# Editing a minibinder against a Bacillales RNA polymerase sigma subunit

The binder covered a largely helical surface of the target, where leucine, methionine, valine and tyrosine side chains formed a nonpolar patch bordered by charged residues. The target was a Bacillales protein annotated as a sigma subunit of DNA-directed RNA polymerase, possibly a single domain of it.

Target sequence: MDTVMKRQQTGVNMTYDFIQDMVGYDLERLQKARREMKQPVSLETYVRTLTMHELGHAVDRKALLASFDRTVEIFKMKKNYSAAEQRRNPDTFAMLIEEHEMNITFEETAWDNAEKMNRLYGIVDWNDFYNVKEHSLSTYKACYERDLHSYHRLVEAASVPVAG

Starting minibinder, 69 residues: MRFSSDTSLEEYIEAAEEYVDNNDGISDDKKEKARKWIALIKYVKENYGDTISSRVLKAFLIIFIFFTE

Computed backbone of the complex, before any changes:
């Protein structure tokens, strides 16, 4: 239950919880994620950039709250089926695809908000900003693209596309 | 003493500005970055104060200012 309610703040190591209106962080996970970057930035730069990103979620709180009922519905489906079962049925798999798209939209909006903040105040160097942004988004997009490919194969196998 | 929910965001901002201005142990570069962050918090409070709570803005201010020492 709580994990689903906090999904928007479940960046690797720093989170905004839009239900509790709280900020959390885990320094050990921050350092691990930073060191996994293709071009690691300093800890200071990483914390500053991710803090702007989490602030970007916070200013989008109304949109996060508006999606809450659907987030709970998807969570309830996921409690009733294993991950494999979810991916064998087009209806439940479509809910997973919707969840991916919702998560990516919220992440991209949060990064857009952070970009506007950095344009106004120059908190971090732009090269570092985009390196952190792309590192953060790459995991979400890779997971989405993998599931989206599998979903399309399932839907094609389950039906004849006669209406385009 | 303790961090208290009674301490206002305005009081936290003032304390952060005072800390930055009076701390000769912080390089001029770090002072400038801290002032920019404080300005960003003020901007967000002014423009999104109905959306984001003072509690959350206090947390972001504390994290950024005190982690960058």
């Amino acid at each position: 239950m709580d994990t689903v309610m906090k999904r928007q703040q479940t960046g690797v190591n720093m989170t905004y919880d839009f239900i509790q209106d709280m900020v959390g962080y885990d320094l050990e996970r921050l350092q691990k994620a930073r060191r996994e970057m293709k071009q690691p930035v300093s800890l200071e730069t990483y914390v500053r950039t991710l803090t702007m990103h989490e602030l970007g979620h916070a200013v989008d709180r109304k949109a996060l709250l508006a999606s809450f009922d659907r987030t709970v519905e998807i969570f309830k489906m996921k409690k009733n089926y294993s991950a494999a079962e979810q991916r064998r049925n087009p209806d439940t798999f479509a809910m997973l695809i919707e969840e991916h798209e919702m998560n990516i939209t919220f992440e991209e909006t949060a990064w857009d908000n952070a970009e506007k903040m950095n344009r106004l105040y120059g908190i971090v160097d732009w090269n570092d900003f985009y390196n952190v942004k792309e590192h953060s988004l790459s995991t979400y997009k890779a997971c989405y693209e993998r599931d989206l490919h599998s979903y399309h194969r399932l839907v094609e196998a389950a039906s004849v596309p006669v209406a385009g | 003493m303790r961090f208290s929910s009674d301490t206002s965001l305005e009081e936290y901002i003032e304390a952060a500005e005072e800390y930055v201005d009076n701390n000769d142990g912080i390089s001029d570069d770090k002072k400038e970055k801290a002032r920019k962050w404080i300005a960003l918090i003020k901007y967000v409070k002014e423009n999104y104060g109905d959306t984001i709570s003072s509690r959350v803005l206090k947390a972001f201010l504390i994290i950024f200012i005190f982690f960058t020492e």

In the starting model, the binder's second helix laid Trp37, Leu40, Tyr43 and Val44 across a patch that included target Met52, Leu55, Met117 and Tyr121. Its third helix ran alongside, reaching target Val23, Arg48 and Thr51. All structures and binding effects described here were computed, and only experiments could confirm them. Each design was made from, and compared with, the best one so far, called the template.

## The second helix and the loop after it

When Val44Leu was modelled, the complex with the target was stabilized. Binder Val44 had rested against target Leu55, and leucine kept that contact while also reaching target Met117. The extra carbon probably filled nonpolar space between the two. Binder Val56 lost its contact with target Tyr16, but the design still became the template.

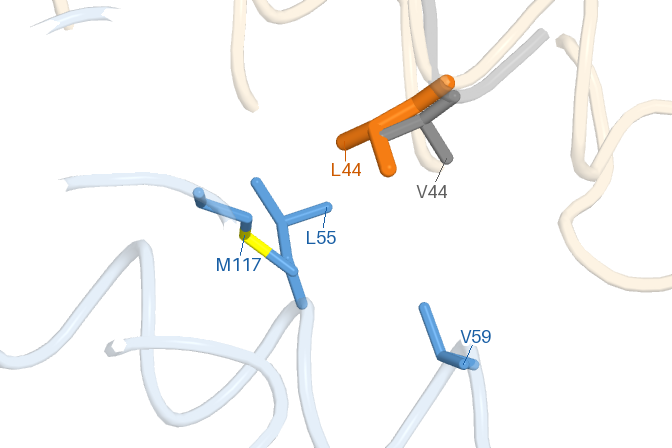
Val44Leu, with the old side chain in gray, the new one in orange and target Leu55, Val59 and Met117 in blue. Dashes in these pictures mark polar contacts in a single prediction; the text follows the consensus of the predictions, so the two can differ.

With Leu44Glu, predicted binding deteriorated sharply against the template. Leucine had lain against target Leu55 and Met117, whereas the glutamate design could not be placed on the target reliably. The likely cause was the cost of burying a carboxylate among side chains that offered it neither a countercharge nor good hydrogen bonds. Leu44 stayed.

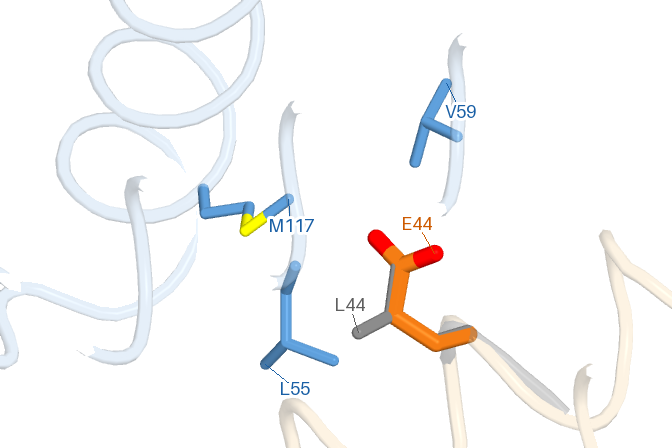
Leu44Glu laid onto the earlier design's pose, beside target Leu55, Val59 and Met117.

For Tyr43Trp, the predicted outcome was essentially no change in affinity. Binder Tyr43 had contacted target Leu120 and Tyr121. The larger indole kept both and added target Lys116, while binder Val56 regained target Tyr16. Either aromatic ring seemed to cover this spot adequately, and the template kept tyrosine.

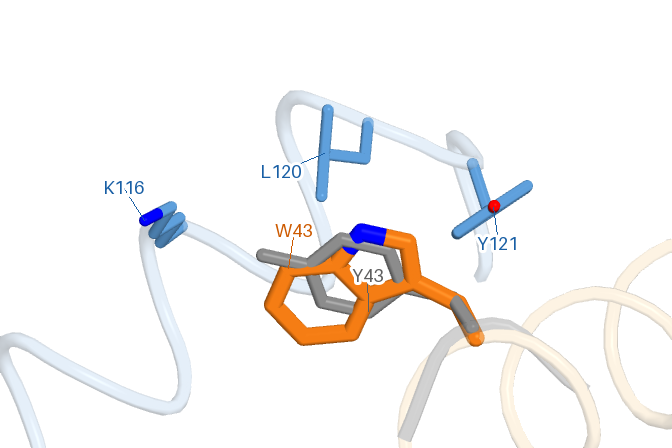
Tyr43Trp with target Lys116, Leu120 and Tyr121.

Ser53Leu, in the loop before the third helix, read as a large loss for predicted binding. Serine had made a hydrogen bond to target Asp21, which leucine could not replace, and the new side chain only grazed target Ala58. The binder shifted, and its Ile52 came away from target Ala58 and Val59. A new salt bridge from binder Asp50 to target Arg61 and a contact from binder Phe66 to target Thr15 did not compensate. The small polar serine may have helped seat the loop, and it was retained.

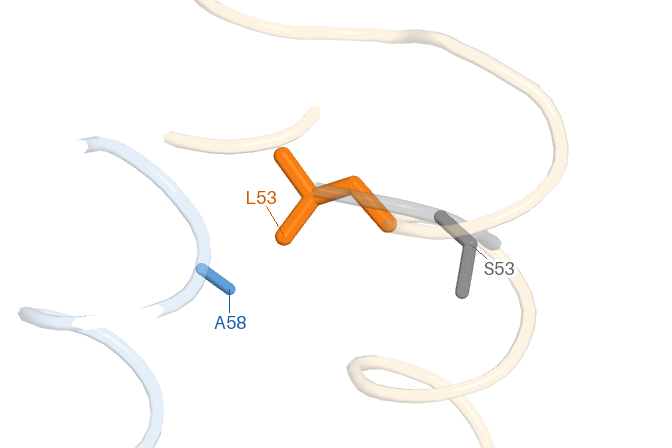
Ser53Leu near target Ala58, with the old binder laid onto the new pose.

Tyr43Met was classed as affinity-reducing in the prediction. Methionine still met target Tyr121 but gave up target Leu120, and the binder moved. Since tryptophan had been tolerated here, a broad, rigid ring probably spanned these two residues better than a flexible chain could. The edit was dropped.

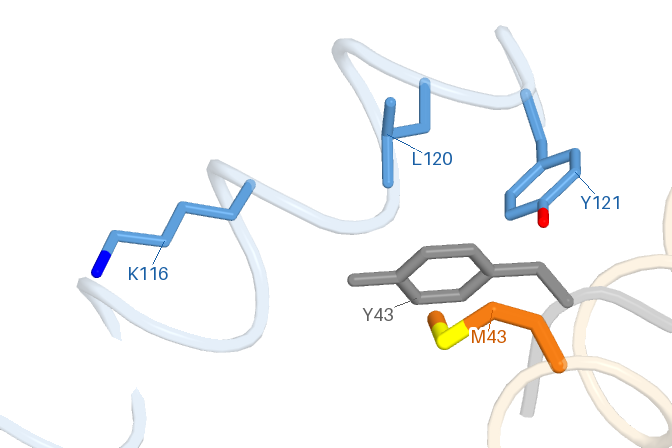
Tyr43Met with target Lys116, Leu120 and Tyr121.

## The two contact helices and the binder's N-terminus

What Ala59Lys did to modelled binding, relative to the template, was improve it. Alanine, on the third helix, had only brushed target Val4 and Met5, and lysine formed no lasting contact with the target. The binder settled into a different position, but the contacts did not explain the gain. Lys59 was carried forward with Leu44.

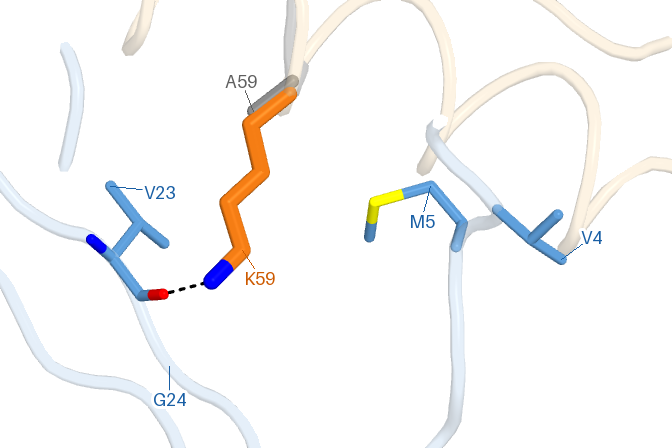
Ala59Lys with target Val4, Met5, Val23 and Gly24.

When Lys36Arg was modelled, the stability of the complex was about the same. On the second helix, lysine had lightly touched target Tyr121, Gly122 and Ile123, and arginine made a hydrogen bond to the Gly122 backbone. Binder Phe67 also gained target Glu44. However, binder Lys33 and Phe64 left target Arg48, and binder Trp37 left target Met52. The gains and losses may have cancelled, and the edit was not kept.

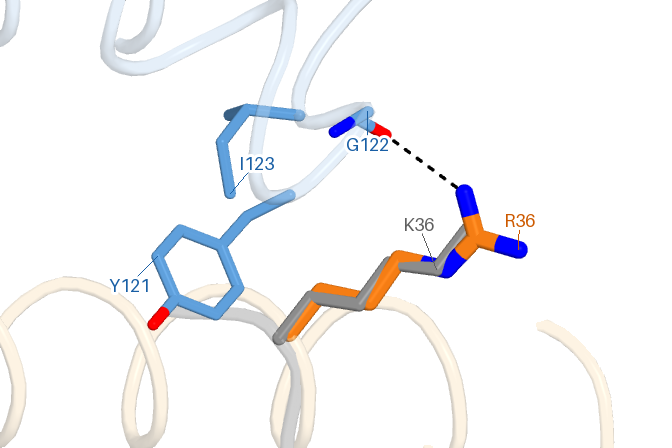
Lys36Arg beside target Tyr121, Gly122 and Ile123.

With Phe60Ala and Thr68Asn together, both on the third helix, predicted binding improved over the template. Binder Phe60 had spread over target Thr51, Glu54 and Leu55, while alanine met only Leu55. Binder residue 68 skimmed target Arg48 both before and after. The binder shifted, bringing its Phe67 onto target Leu43 and its Leu44 back onto target Met117, a contact that had lapsed in the template. Removing the bulky ring may have let the helices settle better, although neither edit was tested alone. Both entered the template.

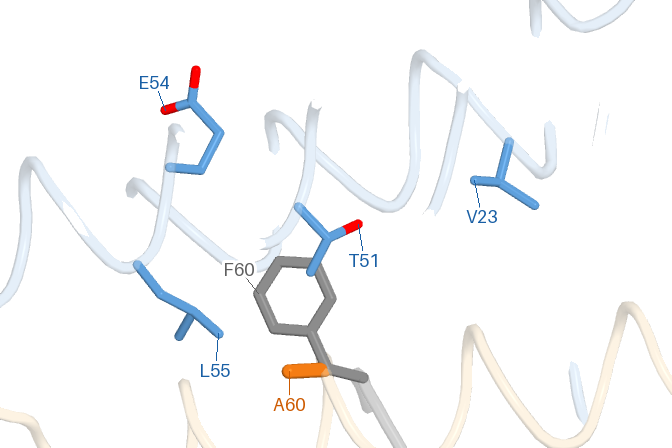
Phe60Ala with target Val23, Thr51, Glu54 and Leu55.

For Ser4Lys, the prediction was no appreciable change in affinity. This position lay in the binder's N-terminal loop, where neither serine nor lysine held a contact with the target. The added charge apparently found no partner, and serine stayed.

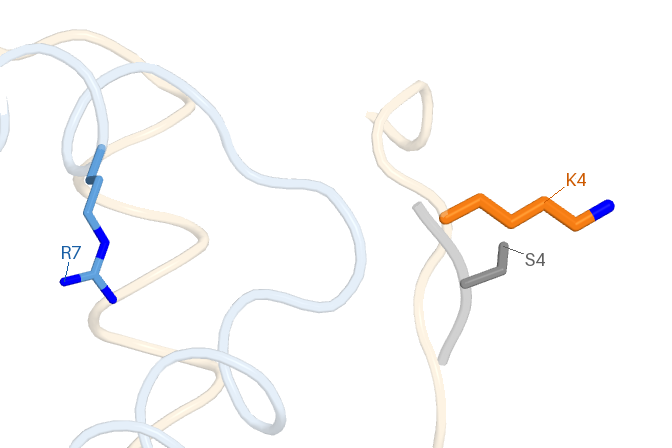
Ser4Lys with target Arg7.

The pair Trp37Phe and Lys59Ala amounted to a loss for computed binding. Binder Trp37 had covered target Thr51, Met52 and Ile123, and the smaller phenylalanine traded Met52 for target Leu55. Binder residue 59 had no persistent contact in either form. The binder moved and picked up a salt bridge from its Lys30 to target Glu44, plus contacts from its Lys36 to target Tyr121 and its Phe64 to target Ile123. The loss could have come from the smaller ring, from undoing the earlier lysine edit, or from both. Neither edit was kept.

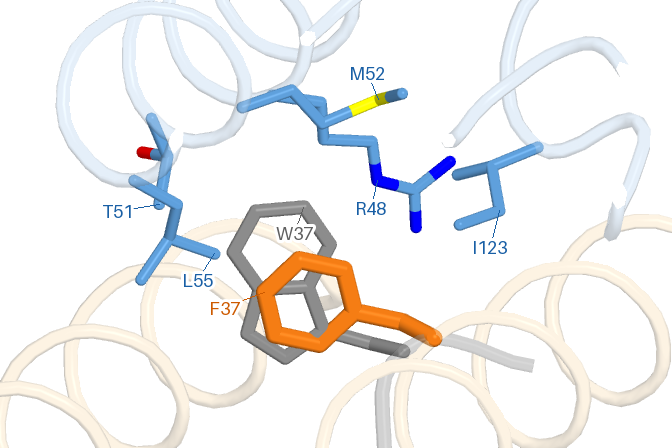
Trp37Phe among target Arg48, Thr51, Met52, Leu55 and Ile123.

## The interface rim and the third helix

Arg2Gln fell into the affinity-neutral class of predictions. Binder Arg2 had made only glancing contact with target Arg7, and glutamine had no regular partner. Removing a positive charge near another can relieve repulsion, but these two were probably too loosely associated for it to matter. The template was unchanged.

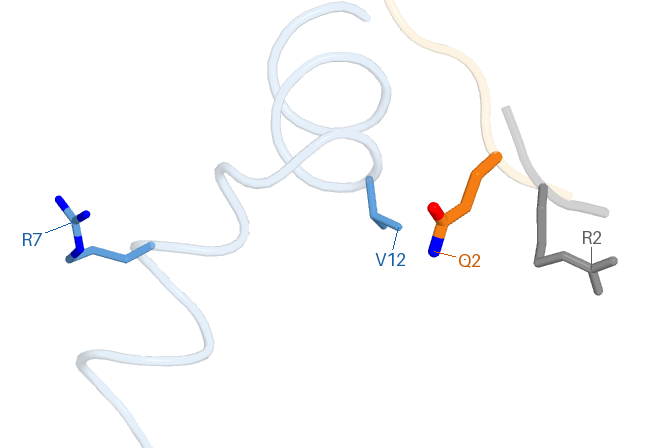
Arg2Gln with target Arg7 and Val12.

Relative to the template, Arg55Lys did essentially nothing to predicted binding. Neither side chain at this third-helix position engaged the target consistently. The swap also preserved the positive charge, so the target presumably saw little difference. The binder kept Arg55.

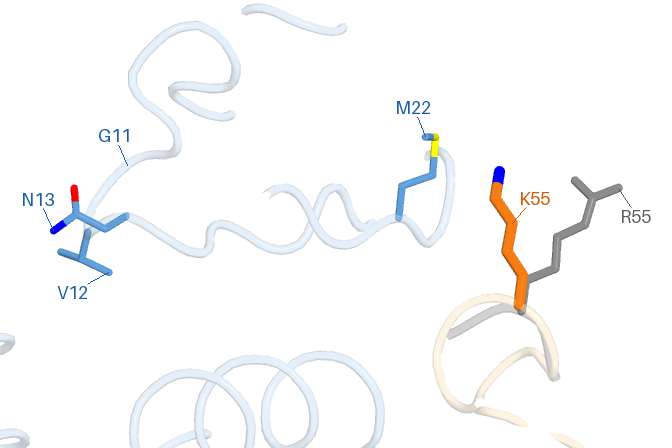
Arg55Lys with target Gly11, Val12, Asn13 and Met22.

Modelling Phe66Leu left the complex about as stable as before. Binder Phe66, late in the third helix, had no settled contact, whereas leucine rested on target Thr15. That peripheral contact may have buried too little surface to count, and the edit was set aside.

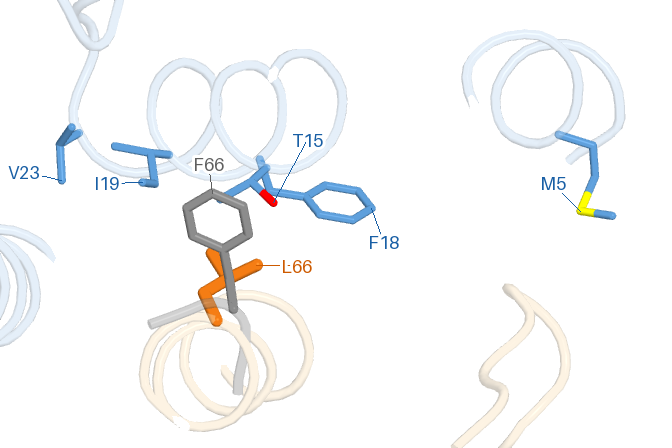
Phe66Leu with target Met5, Thr15, Phe18, Ile19 and Val23.

With Ala60Val, computed binding held steady against the template. Valine kept alanine's contact with target Leu55 and added target Thr51. As the binder shifted, its Phe64 gained target Val47 and Thr51, but its Trp37 and Leu40 both lost target Met52, and its Leu44 lost target Met117. Closer packing by the third helix seemed to come at the expense of the second. Alanine remained.

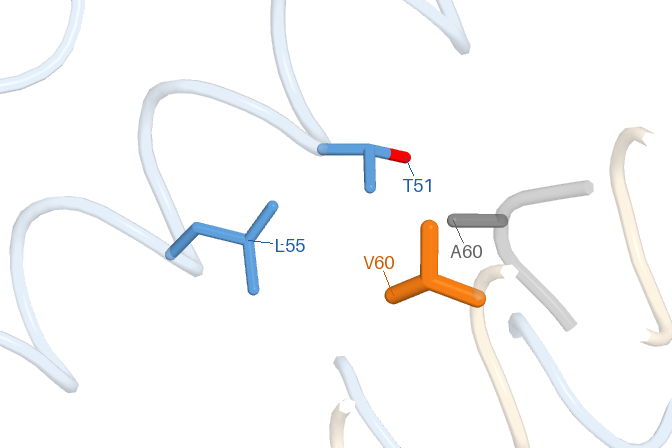
Ala60Val against target Thr51 and Leu55.

The predicted outcome for Phe3Tyr was an affinity close to the template's. Neither ring, in the binder's N-terminal loop, stayed in contact with the target, so the added hydroxyl apparently had nothing to bond to across the interface. The edit was not adopted.

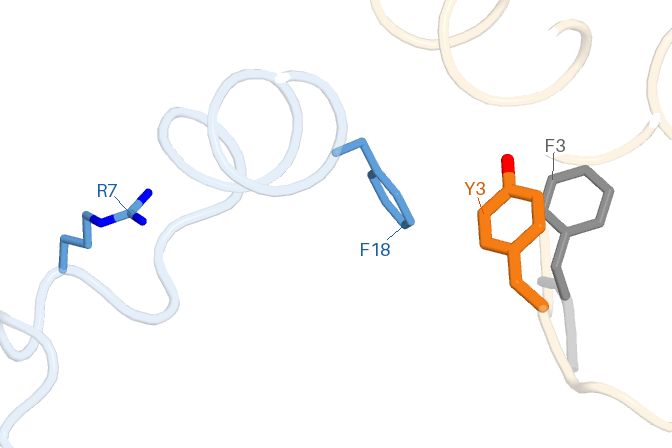
Phe3Tyr with target Arg7 and Phe18.

## The nonpolar patch and its flanks

Taken together, Tyr12Leu and Leu40Ile were a large loss for predicted binding. Binder Leu40 had sat among target Met52, Met117, Tyr121 and Ile123, and isoleucine, which branches closer to the backbone, lost Met52. The binder moved so that its Asn68 made a hydrogen bond to target Arg48, while its Lys33 brought a like charge near that arginine. Binder residue 12, on the first helix, held no target contact in either form, but shrinking it could have disturbed the binder's own fold. The two effects could not be separated, and both edits were discarded.

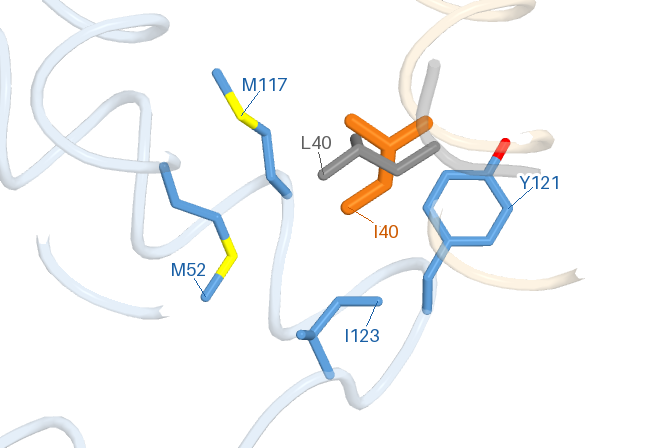
Leu40Ile among target Met52, Met117, Tyr121 and Ile123.

Ile62Val was computed to be affinity-neutral. Isoleucine at this third-helix position had no sustained contact, while valine lay against target Phe18. As with leucine at binder position 66, a new nonpolar contact on this flank appeared to be worth little. Isoleucine was retained.

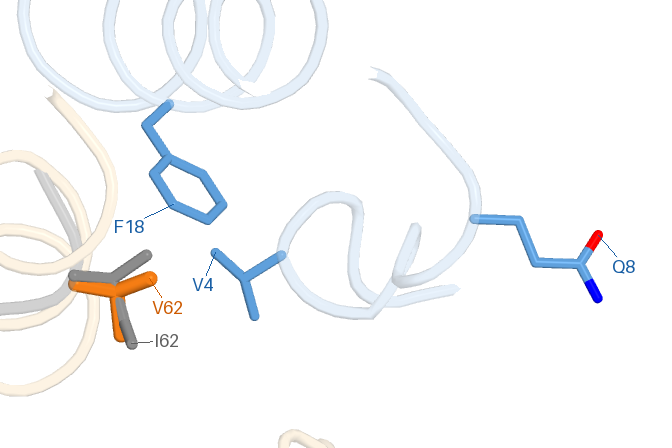
Ile62Val with target Val4, Gln8 and Phe18.

The combination of Tyr43Trp and Phe66Glu made almost no difference to modelled binding. Tryptophan again added target Lys116 to the contacts with Leu120 and Tyr121. Glutamate made a hydrogen bond to target Tyr25, where phenylalanine had lacked a partner. In the shifted complex, binder Ser53 formed a hydrogen bond to target Asp21 and binder Arg55 one to the backbone of target Gln20, while binder Lys33 approached the like charge of target Arg48. The new bonds may have done little more than replace bonds to water, or been offset by that repulsion. The template stood.

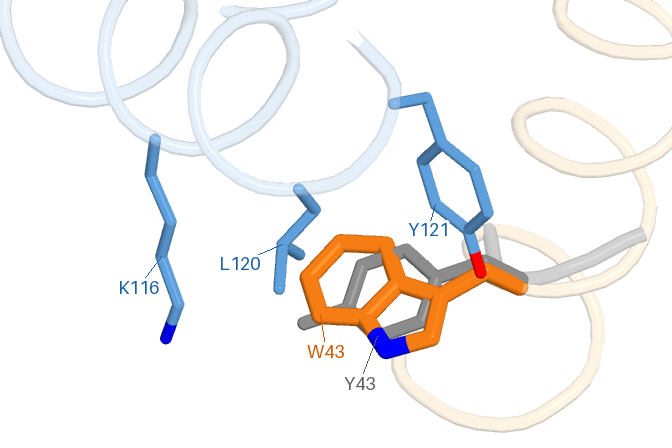
Tyr43Trp beside target Lys116, Leu120 and Tyr121.

When Leu44Val was modelled, the complex was strongly destabilized. Leucine had bridged target Leu55 and Met117, whereas valine lost Leu55 and scarcely reached Met117. The starting design's valine had contacted Leu55, which suggested that the repositioned binder had come to depend more on the longer side chain. Leu44 was kept.

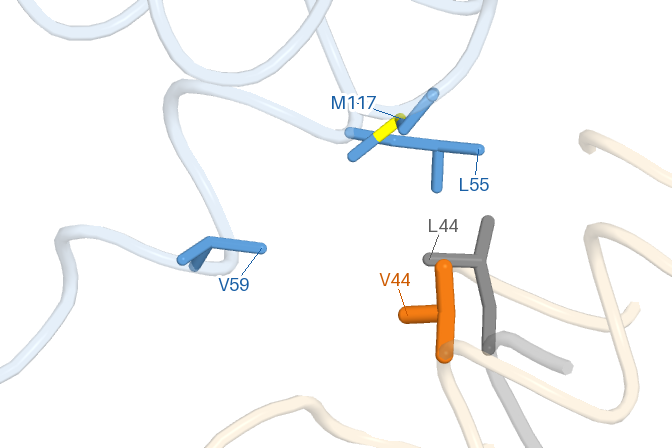
Leu44Val with target Leu55, Val59 and Met117.

## The interface as a whole

The best design overall carried Val44Leu, Ala59Lys, Phe60Ala and Thr68Asn. It was predicted to bind far better than the start, and its interface was modelled with confidence.

Final sequence: MRFSSDTSLEEYIEAAEEYVDNNDGISDDKKEKARKWIALIKYLKENYGDTISSRVLKKALIIFIFFNE

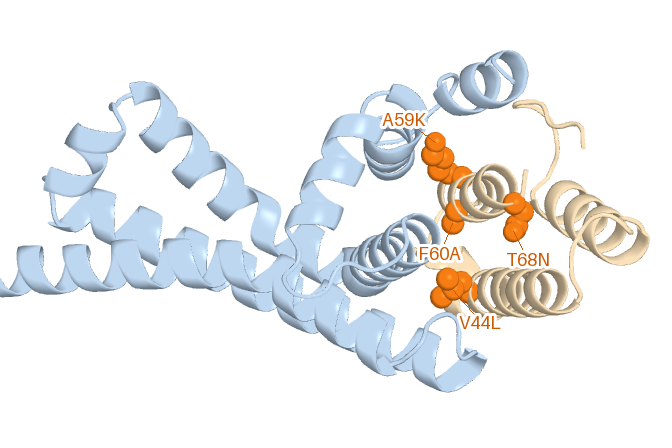
The whole final complex, with the target in pale blue, the binder in pale orange and the side chains that differ from the start as orange spheres.

The predictions favored a binder whose second helix fitted nonpolar side chains closely onto the target's patch. The clearest preference was for leucine at binder position 44, long enough to reach both target Leu55 and Met117. Binder position 43 did best with an aromatic ring, tyrosine or tryptophan, across target Leu120 and Tyr121. Binder Trp37 and Leu40 covered target Met52 and Ile123 and looked worth keeping, although each was changed only alongside another edit.

Binder Tyr48 and Ile52 extended the interface to target Val59, and binder Phe64 and Phe67 to target Arg48, Leu43 and Val47, but these positions were never varied. The models favored a small side chain, alanine or valine, at binder position 60, at least in the company of Asn68. They also preferred serine to leucine at position 53, and lysine to alanine at position 59 for reasons the contacts did not show.

The changes to avoid, by these predictions, were a negative charge or a shorter side chain at binder position 44, loss of the ring at 43, and leucine in the loop at 53. Extra contacts and hydrogen bonds around the rim were not enough to improve predicted binding.